The target is the divalent-cation tolerance protein CutA from Sphingomonadales.

Target sequence: MKAEGPALIWCPFGEEESAAETARALLAEGLVACANIMPEMRSLYIWNGESGEARECGVLFKTDAALLDKAVARLSALPPYDEPAIIGWKADASAPGTAAWLGDLAENHG

Starting antibody Fv, numbered sequentially along each chain: VH: QVQLVQSGAEVKKPGASVKVSCKAFGYTFTMYFIHWVRQAPGQGLEWVGWINPKKGTTNYAQKFQGRVTMTRDTSISTAYMELSRLRSDDTAVYYCARYHPLERAFDIWGQGTMVTVSS VL: DIQMTQSPSSVSASVGDRVTIACRASESIGYSVNWYQQRPGKAPQLLIYAADYLKSGVPSRFSGSGSGTDFTLTINSLQPEDFATYYCQQEKSGIVTFGGGTKLEIK

Backbone model:
């Protein structure tokens, strides 16, 4: 694929081991180049009209914009049990080496 | 206000099937998975499986694979568990439970349905 | 499947006592443990989720702790209504297992 610039994906998980398993799968499939795992976060939310609190794990994935939709779709399909709140976006700026690294991912994706 | 109401007690002979219903009240039925959990008299809790009411997809404990079918009818906010080829050791109280996707826990339970399988 | 080993299987205690109940997972599960109370003849009720988050409406004398493989439920200053059976429970990859239960009896 032709590189289109850096992109990020935020994905919460119920716990760290599931996050790591999912991250390894996306890395192996060439959909992301990096996953930064935040193993413990306190989530405050409104769900079905009720407020609450949860313990979650957060992952910030780094990819290229050319792969963004595929990576989001892959993440949306993974947990047959949960539907995580996945948000992806394109970066407005990045360090040049970071952009080159992520662009190589897209250009090498088959 | 939020509750799960199950169908009444059942008495069955070995080899028969049973279908237990679980009707949801006071919340959006498709936003929460429904799990089924059973408890034999004097015993602990044993997980049977879950259904995603939105998609209709299921996952069953290996012990029950091939004997259990979970379905739902979203128009009446009702989940069902059918267990076939009943044996005496299937005698238990069968619970439905709501799985909260953010807490990742069973936050609402039905009252239970006693299923007695007598030879 | 992940096994959850709960101990002790029963405890005798008096009103006002402090009781701890242990649950051990066969592999690391992070903080993915829930605790339930079941009074005789009743459905289980959620007490604690994510190892140490107290469910809304549950008395503050209940607390949870632990991570990885070793988890505890603590009940400070037992009340008459606390005499029940307690279960730990885990979920990973859509598979659920419960501990064997701990029956808390009046001494």
């Amino acid at each position: 694929m032709k590189a289109e610039g850096p992109a990020l994906i935020w994905c919460p998980f119920g716990e760290e081991e599931s996050a790591a398993e999912t991250a390894r799968a996306l890395l192996a499939e060439g959909l992301v180049a990096c996953a930064n795992i935040m193993p413990e976060m306190r989530s405050l939310y409104i769900w079905n009209g009720e407020s609450g609190e949860a313990r979650e794990c957060g992952v910030l994935f780094k990819t290229d914009a050319a792969l963004l939709d595929k990576a989001v779709a892959r993440l949306s399909a993974l947990p047959p049990y949960d539907e995580p709140a996945i948000i992806g976006w394109k970066a407005d700026a990045s360090a040049p080496g970071t952009a080159a690294w992520l662009g190589d991912l897209a250009e090498n994706h088959g | 206000q939020v509750q799960l109401v199950q169908s009444g007690a059942e008495v069955k002979k070995p080899g028969a099937s049973v279908k237990v219903s679980c009707k949801a009240f006071g919340y959006t039925f498709t936003m929460y998975f429904i799990h089924w959990v059973r408890q034999a008299p004097g015993q602990g809790l044993e997980w049977v499986g879950w259904i995603n009411p939105k998609k209709g997809t299921t996952n069953y404990a290996q012990k029950f694979q091939g004997r259990v079918t979970m379905t739902r009818d979203t128009s009446i906010s009702t989940a069902y568990m059918e267990l076939s080829r009943l044996r005496s050791d299937d005698t238990a109280v069968y619970y439905c439970a709501r799985y909260h996707p953010l807490e990742r826990a069973f936050d609402i339970w039905g009252q239970g349905t006693m299923v007695t399988v007598s030879s | 499947d992940i096994q959850m080993t709960q101990s002790p299987s029963s405890v005798s205690a008096s009103v006002g006592d402090r009781v701890t109940i242990a649950c051990r997972a066969s592999e690391s599960i992070g903080y993915s443990v829930n605790w339930y109370q079941q009074r005789p003849g009743k459905a289980p009720q959620l007490l604690i989720y994510a190892a140490d988050y107290l469910k809304s409406g549950v008395p503050s004398r209940f607390s949870g702790s632990g991570s990885g493989t070793d988890f505890t439920l603590t009940i400070n200053s037992l009340q008459p209504e606390d005499f029940a059976t307690y279960y730990c429970q885990q979920e990973k990859s859509g598979i659920v297992t419960f501990g064997g239960g701990t029956k808390l009896e009046i001494k």

All structures and changes in binding described here are computed, not measured.

## Mutant 1

Q: Heavy-chain Leu102 rests against target Tyr45 and Trp47, and light-chain Tyr49 hydrogen-bonds to the backbone of target Glu53. Does changing leucine 102 to tyrosine and tyrosine 49 to proline qualify as an improvement?

A: It doesn't; predicted binding goes down. The complex cannot be modelled reliably, but proline lacks the bonding hydroxyl and may distort the framework. Like any mutant that fails to improve, this one is dropped.

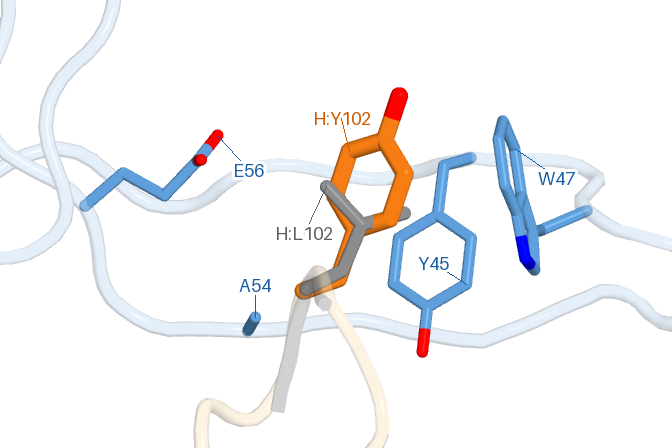
Heavy-chain leucine 102 (gray) to tyrosine (orange), with target Tyr45 and Trp47 in blue. Each close-up shows one of several predicted models, with close polar atoms joined by dashes; a bond that most other predictions lack is treated as absent in the text.

## Mutant 2

Q: Heavy-chain Lys55 grazes target Glu83, while light-chain Tyr53 lies along target Glu53, Ala54 and Arg55. Is lysine 55 to glutamate with tyrosine 53 to arginine favourable?

A: No, it is predicted to be strongly unfavourable. No dependable structure emerges, though both substitutions could bring like charges together.

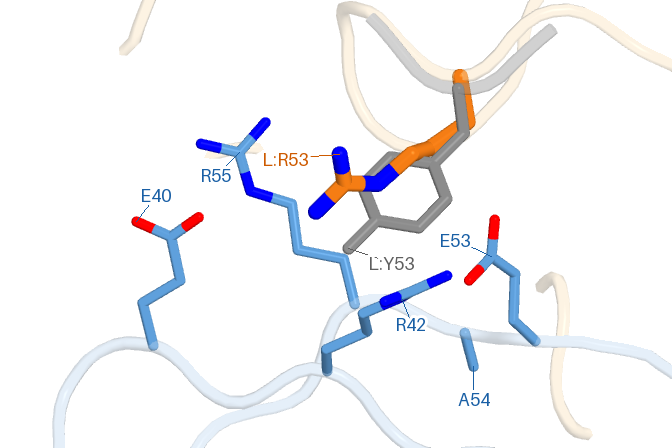
Light-chain tyrosine 53 to arginine, with target Glu53, Ala54 and Arg55.

## Mutant 3

Q: Heavy-chain His35 has no stable target contact, and heavy-chain Glu103 only brushes target Tyr45 and Glu53. Would histidine 35 to methionine and glutamate 103 to aspartate loosen the antibody's hold?

A: Yes, the predicted hold loosens greatly. The binding geometry is uncertain, and the sparse original contacts don't explain the loss.

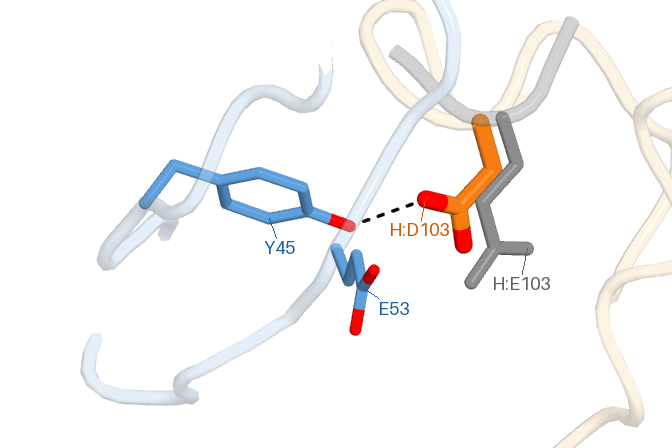
Heavy-chain glutamate 103 to aspartate, with target Tyr45 and Glu53.

## Mutant 4

Q: Heavy-chain Met31 leans on target Trp47, while heavy-chain Thr57 makes no lasting contact. Do methionine 31 to lysine and threonine 57 to asparagine hurt binding?

A: No, the prediction is essentially neutral, and neither is kept. Lys31 still meets target Trp47, probably through its long hydrocarbon stem, and Asn57 stays uninvolved. Elsewhere, hydrogen bonds form to target Tyr81 and Glu40, while the one to Asn48 disappears.

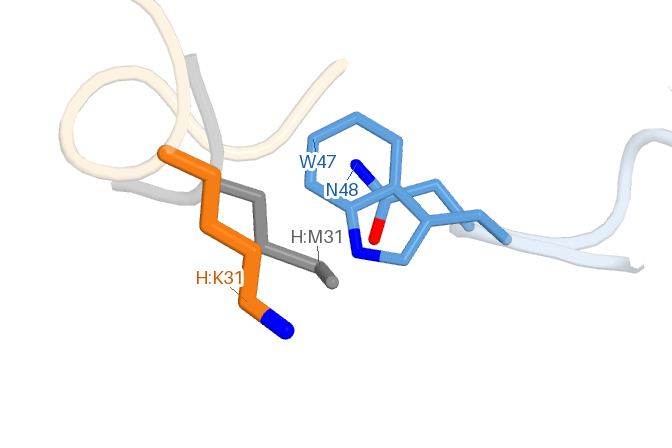
Heavy-chain methionine 31 to lysine, with target Trp47 and Asn48.

## Mutant 5

Q: Heavy-chain Trp50 skims target Pro80, and light-chain Tyr31 sits against target Arg55. Which binds more tightly, the starting design or a mutant changing tryptophan 50 to leucine and tyrosine 31 to tryptophan?

A: Neither; their predictions look equivalent, so the starting design stays. Trp31 hydrogen-bonds to the backbone of target Gly14 and spreads across Glu15, Pro39, Glu40, Arg55 and Glu56. Heavy-chain Leu50 makes no consistent contact, so a gain and a loss may cancel.

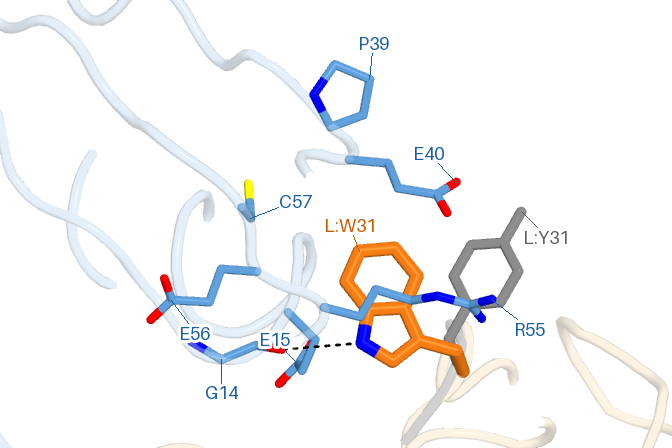
Light-chain tyrosine 31 to tryptophan, with target Gly14, Glu15, Glu40 and Arg55.

## Mutant 6

Q: Heavy-chain Met31 touches target Trp47, and light-chain Tyr31 touches target Arg55. Do methionine 31 to tyrosine and tyrosine 31 to glutamine earn a place in the design?

A: They don't; predicted binding falls. Without a trustworthy structure, one guess is that glutamine cannot replace the aromatic surface that tyrosine or tryptophan offers.

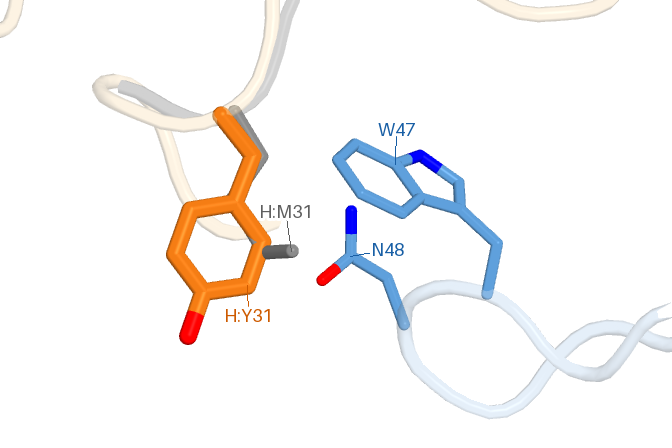
Heavy-chain methionine 31 to tyrosine, with target Trp47 and Asn48.

## Mutant 7

Q: Heavy-chain Phe33 just reaches target Pro80, and heavy-chain Leu102 contacts target Tyr45 and Trp47. Is phenylalanine 33 to tyrosine with leucine 102 to isoleucine a favourable change?

A: No, predicted binding is far weaker, with no reliable placement of the antibody. Both substitutions look conservative, but the added hydroxyl or isoleucine's branching near the backbone may fit poorly.

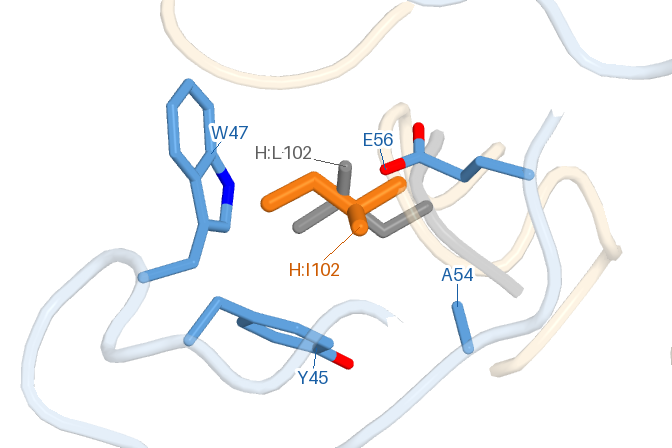
Heavy-chain leucine 102 to isoleucine, with target Tyr45 and Trp47.

## Mutant 8

Q: Heavy-chain Pro101 lies against target Trp47. Light-chain Ala50 touches target Arg55 and hydrogen-bonds to it through its own backbone. Would proline 101 to tryptophan and alanine 50 to glutamate loosen the grip?

A: Yes, the computed grip loosens sharply. The new contacts are uncertain, but larger side chains may crowd both sites, and losing proline may relax a useful loop shape.

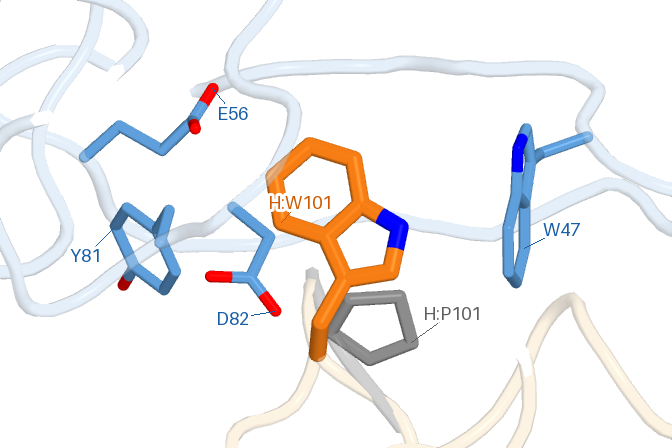
Heavy-chain proline 101 to tryptophan, with target Trp47, Tyr81 and Asp82.

## Mutant 9

Q: Heavy-chain Tyr99 has no stable target contact, while heavy-chain Leu102 meets target Tyr45 and Trp47. Do tyrosine 99 to arginine and leucine 102 to phenylalanine hurt binding?

A: No, they are predicted to help, and this becomes the best design so far. Arg99 forms a salt bridge with target Asp82, and Phe102 keeps leucine's aromatic partners. Heavy-chain Arg104 also gains a salt bridge to target Glu56, and heavy-chain Asn52 a hydrogen bond to target Glu83. Positive charge plausibly suits this acidic patch, though ring-to-ring packing may contribute too.

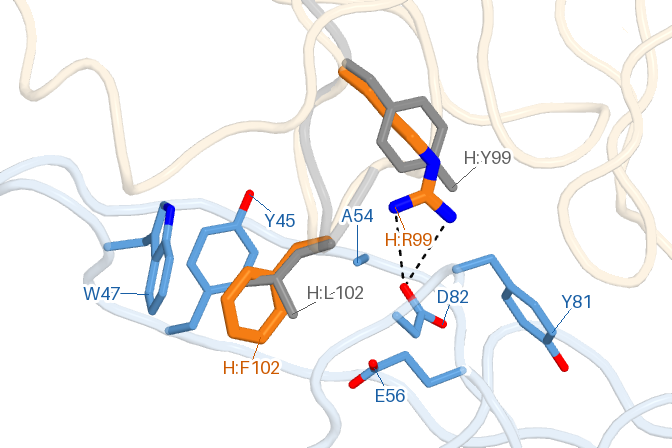
Heavy-chain tyrosine 99 to arginine and leucine 102 to phenylalanine, with target Tyr45, Trp47 and Asp82.

## Mutant 10

Q: Heavy-chain Arg99 pairs with target Asp82, and light-chain Tyr53 covers target Glu53 through Arg55. Which binds more tightly, the best design so far or a mutant changing arginine 99 to tyrosine and tyrosine 53 to phenylalanine?

A: The best design so far is predicted to. Tyr99 hardly reaches target Asp82, and heavy-chain Arg104 loses its salt bridges to target Glu56 and Asp82. Light-chain Phe53 keeps tyrosine's contacts, making the lost charge the likelier cause.

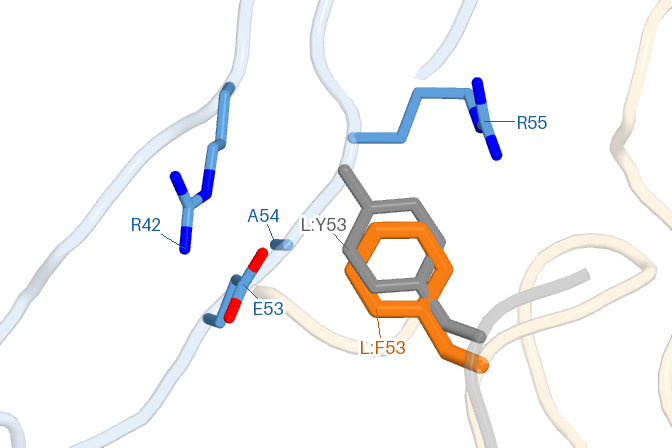
Light-chain tyrosine 53 to phenylalanine, with target Glu53, Ala54 and Arg55.

## Mutant 11

Q: Light-chain Asp52 forms a salt bridge with target Arg55, and light-chain Gly94 grazes target Tyr81. Do aspartate 52 to leucine and glycine 94 to arginine qualify as an improvement?

A: They don't; predicted binding drops steeply. Leu52 only brushes target Arg55, and Arg94 only brushes target Pro80 and Tyr81. Light-chain Ala50 also lets go of Arg55, suggesting that the salt bridge steadies neighbouring contacts.

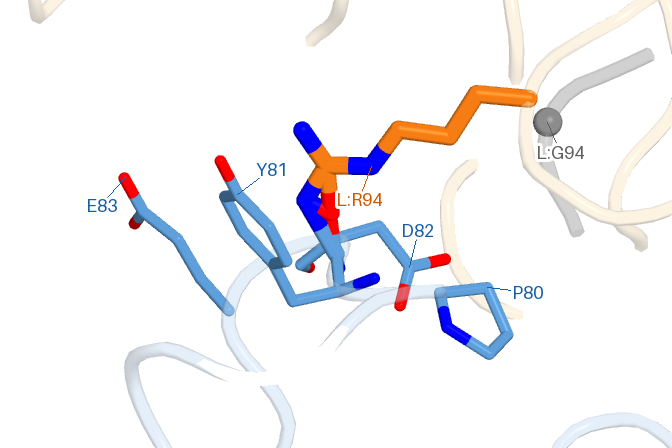
Light-chain glycine 94 to arginine, with target Pro80 and Tyr81.

## Mutant 12

Q: Heavy-chain Phe102 sits against target Tyr45 and Trp47, and light-chain Tyr53 against target Glu53 through Arg55. Is phenylalanine 102 to histidine with tyrosine 53 to phenylalanine favourable?

A: No, the prediction is unfavourable. His102 keeps the same partners, but Phe53 loses target Ala54, and heavy-chain contacts with target Asn48 slip away. Histidine's smaller, more polar ring may suit the aromatic patch less well.

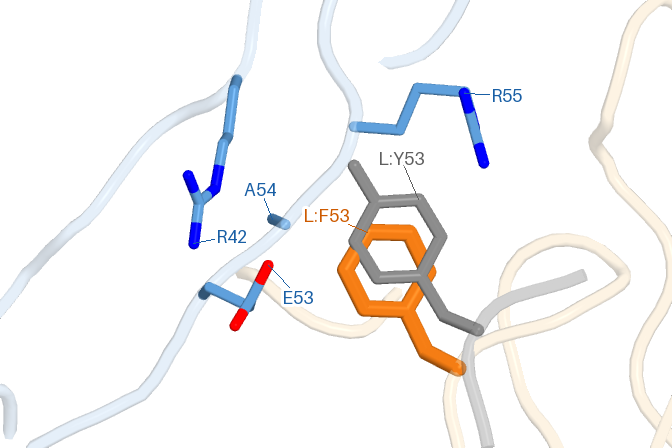
Light-chain tyrosine 53 to phenylalanine, with target Arg42 and Glu53 through Arg55.

## Mutant 13

Q: Light-chain Gly30 makes no lasting contact, while light-chain Ser93 hydrogen-bonds to target Glu21. Would glycine 30 to serine and serine 93 to tyrosine loosen the hold?

A: No, the predicted hold tightens, and both carry forward. Ser30 touches target Glu15, while Tyr93 lies against Ser18 and Glu21 on a target helix. Light-chain Tyr31 adds hydrogen bonds to the target backbone at Gly14 and Glu56. The broader contact probably outweighs the lost serine bond.

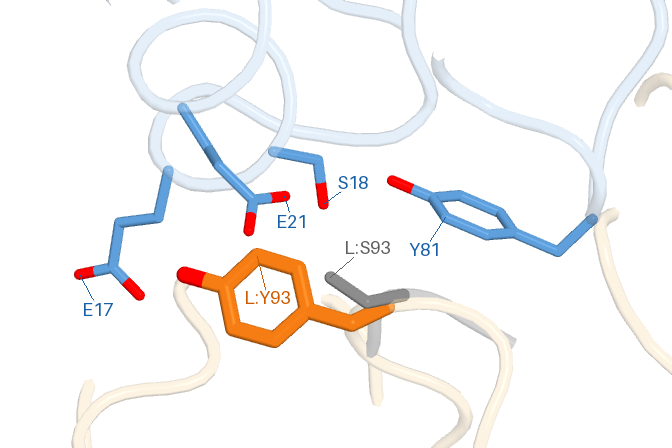
Light-chain serine 93 to tyrosine, with target Glu17, Ser18 and Glu21.

## Mutant 14

Q: Heavy-chain Glu103 skims target Tyr45, and light-chain Lys92 rests on target Glu17. Do glutamate 103 to proline and lysine 92 to valine hurt binding?

A: No, computed binding improves, and both are kept. Pro103 only grazes target Tyr45 and Ala54, while Val92 settles against target Glu15. Heavy-chain Met31 and His100 gain contacts with target Trp47. Proline may help indirectly, stiffening its loop and removing a negative charge near an acidic surface, but its effect cannot be separated from valine's.

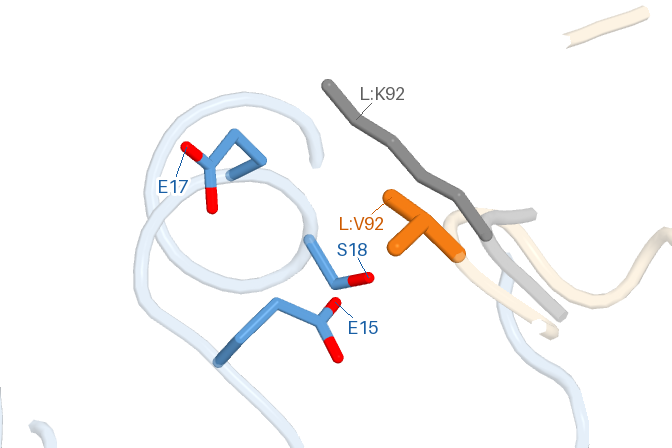
Light-chain lysine 92 to valine, with target Glu15, Glu17 and Ser18.

## Mutant 15

Q: Light-chain Ser30 now hydrogen-bonds to target Glu17, and light-chain Val92 touches target Glu15. Which binds more tightly, the best design so far or a mutant changing serine 30 to glycine and valine 92 to lysine?

A: The prediction favours the best design so far. Lys92 gains a salt bridge to target Glu21, but Gly30 makes only glancing contact, and light-chain Ser28 and Tyr31 lose hydrogen bonds. The new charge pair apparently cannot repay that loop's losses.

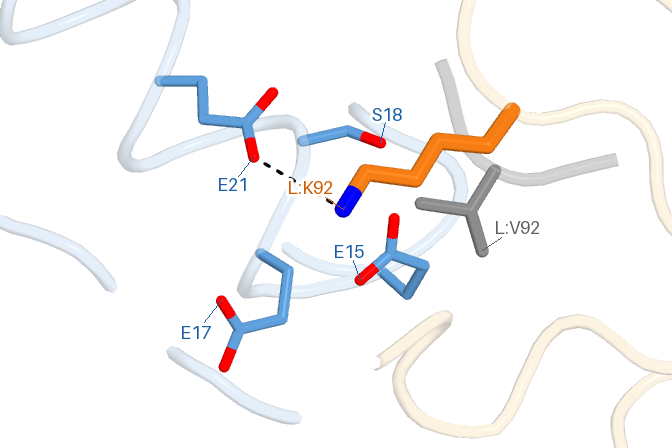
Light-chain valine 92 to lysine, with target Glu15, Glu17 and Glu21.

## Mutant 16

Q: Heavy-chain Phe102 meets target Tyr45 and Trp47. Light-chain Tyr31 bonds to the target backbone and touches target Glu15, Glu40 and Arg55. Do phenylalanine 102 to arginine and tyrosine 31 to aspartate make the cut?

A: They don't; predicted binding falls sharply, leaving no credible model of the complex. Both trade aromatic packing for charge, and the target's glutamates may repel the aspartate.

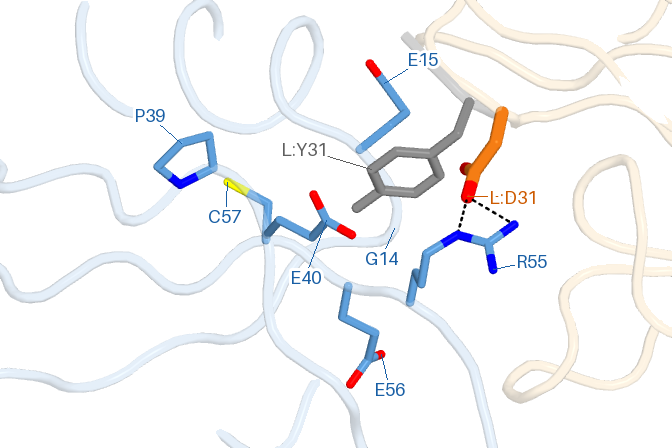
Light-chain tyrosine 31 to aspartate, with target Glu15, Glu40, Arg55 and Glu56.

## Mutant 17

Q: Heavy-chain Phe33 now lies against target Asp82 and Glu83, and light-chain Tyr49 bonds to the backbone of target Glu53. Is phenylalanine 33 to leucine with tyrosine 49 to leucine favourable?

A: No, it is predicted to be very unfavourable. Neither leucine keeps a stable contact, probably because each is shorter than the residue it replaces and has no hydroxyl to offer. Salt bridges around target Asp82 and Glu83 also rearrange.

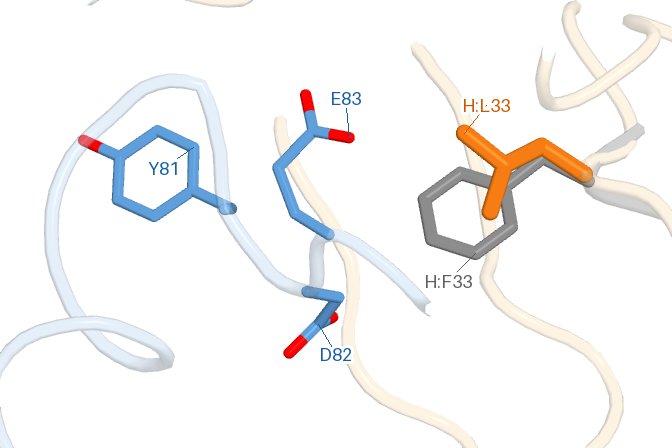
Heavy-chain phenylalanine 33 to leucine, with target Tyr81, Asp82 and Glu83.

## Mutant 18

Q: Light-chain Ser32 hydrogen-bonds to target Glu15, and light-chain Tyr53 covers target Glu53 through Arg55. Would serine 32 to glycine and tyrosine 53 to phenylalanine loosen the hold?

A: Yes, the modelled hold is much weaker. Gly32 loses target Glu15, Phe53 loses target Ala54, and light-chain Ser28 and Tyr31 give up hydrogen bonds. Serine may organize this loop, although every mutant containing Phe53 fares worse, so either substitution could contribute.

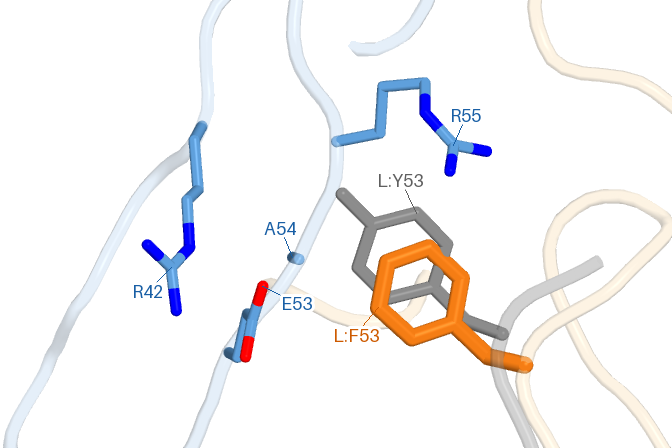
Light-chain tyrosine 53 to phenylalanine, with target Glu53, Ala54 and Arg55.

## What CutA wants from a binder

The best design overall is mutant 14, predicted to bind far better than the start. It carries heavy-chain Arg99, Phe102 and Pro103, and light-chain Ser30, Val92 and Tyr93.

Final sequence: VH: QVQLVQSGAEVKKPGASVKVSCKAFGYTFTMYFIHWVRQAPGQGLEWVGWINPKKGTTNYAQKFQGRVTMTRDTSISTAYMELSRLRSDDTAVYYCARRHPFPRAFDIWGQGTMVTVSS VL: DIQMTQSPSSVSASVGDRVTIACRASESISYSVNWYQQRPGKAPQLLIYAADYLKSGVPSRFSGSGSGTDFTLTINSLQPEDFATYYCQQEVYGIVTFGGGTKLEIK

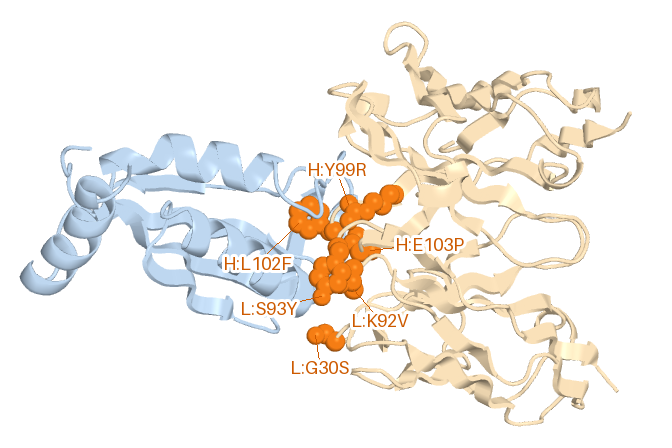
The final complex, with the target pale blue, the antibody pale orange and side chains that differ from the start as orange spheres.

Because substitutions come in pairs, preferences at single positions are inferences. On the heavy chain, the predictions favour Pro101 against target Trp47 and a nonpolar ring at 102 against target Tyr45 and Trp47. The target's acidic Glu56, Asp82 and Glu83 are best met by positive charge from heavy-chain Arg99, Arg104 and Lys55, with Phe33 alongside.

On the light chain, they favour Tyr49, a small residue at 50, Asp52 and Tyr53 along the target strand from Glu53 to Arg55. Toward target Gly14 through Glu21, they favour hydrogen-bonding serines at light-chain 30 and 32 around an aromatic residue at 31, with packing from Val92 and Tyr93.

The predictions argue against bringing like charges together, breaking the salt bridge to target Arg55, crowding closely fitted small residues, or replacing well-packed aromatic rings with shorter or charged side chains.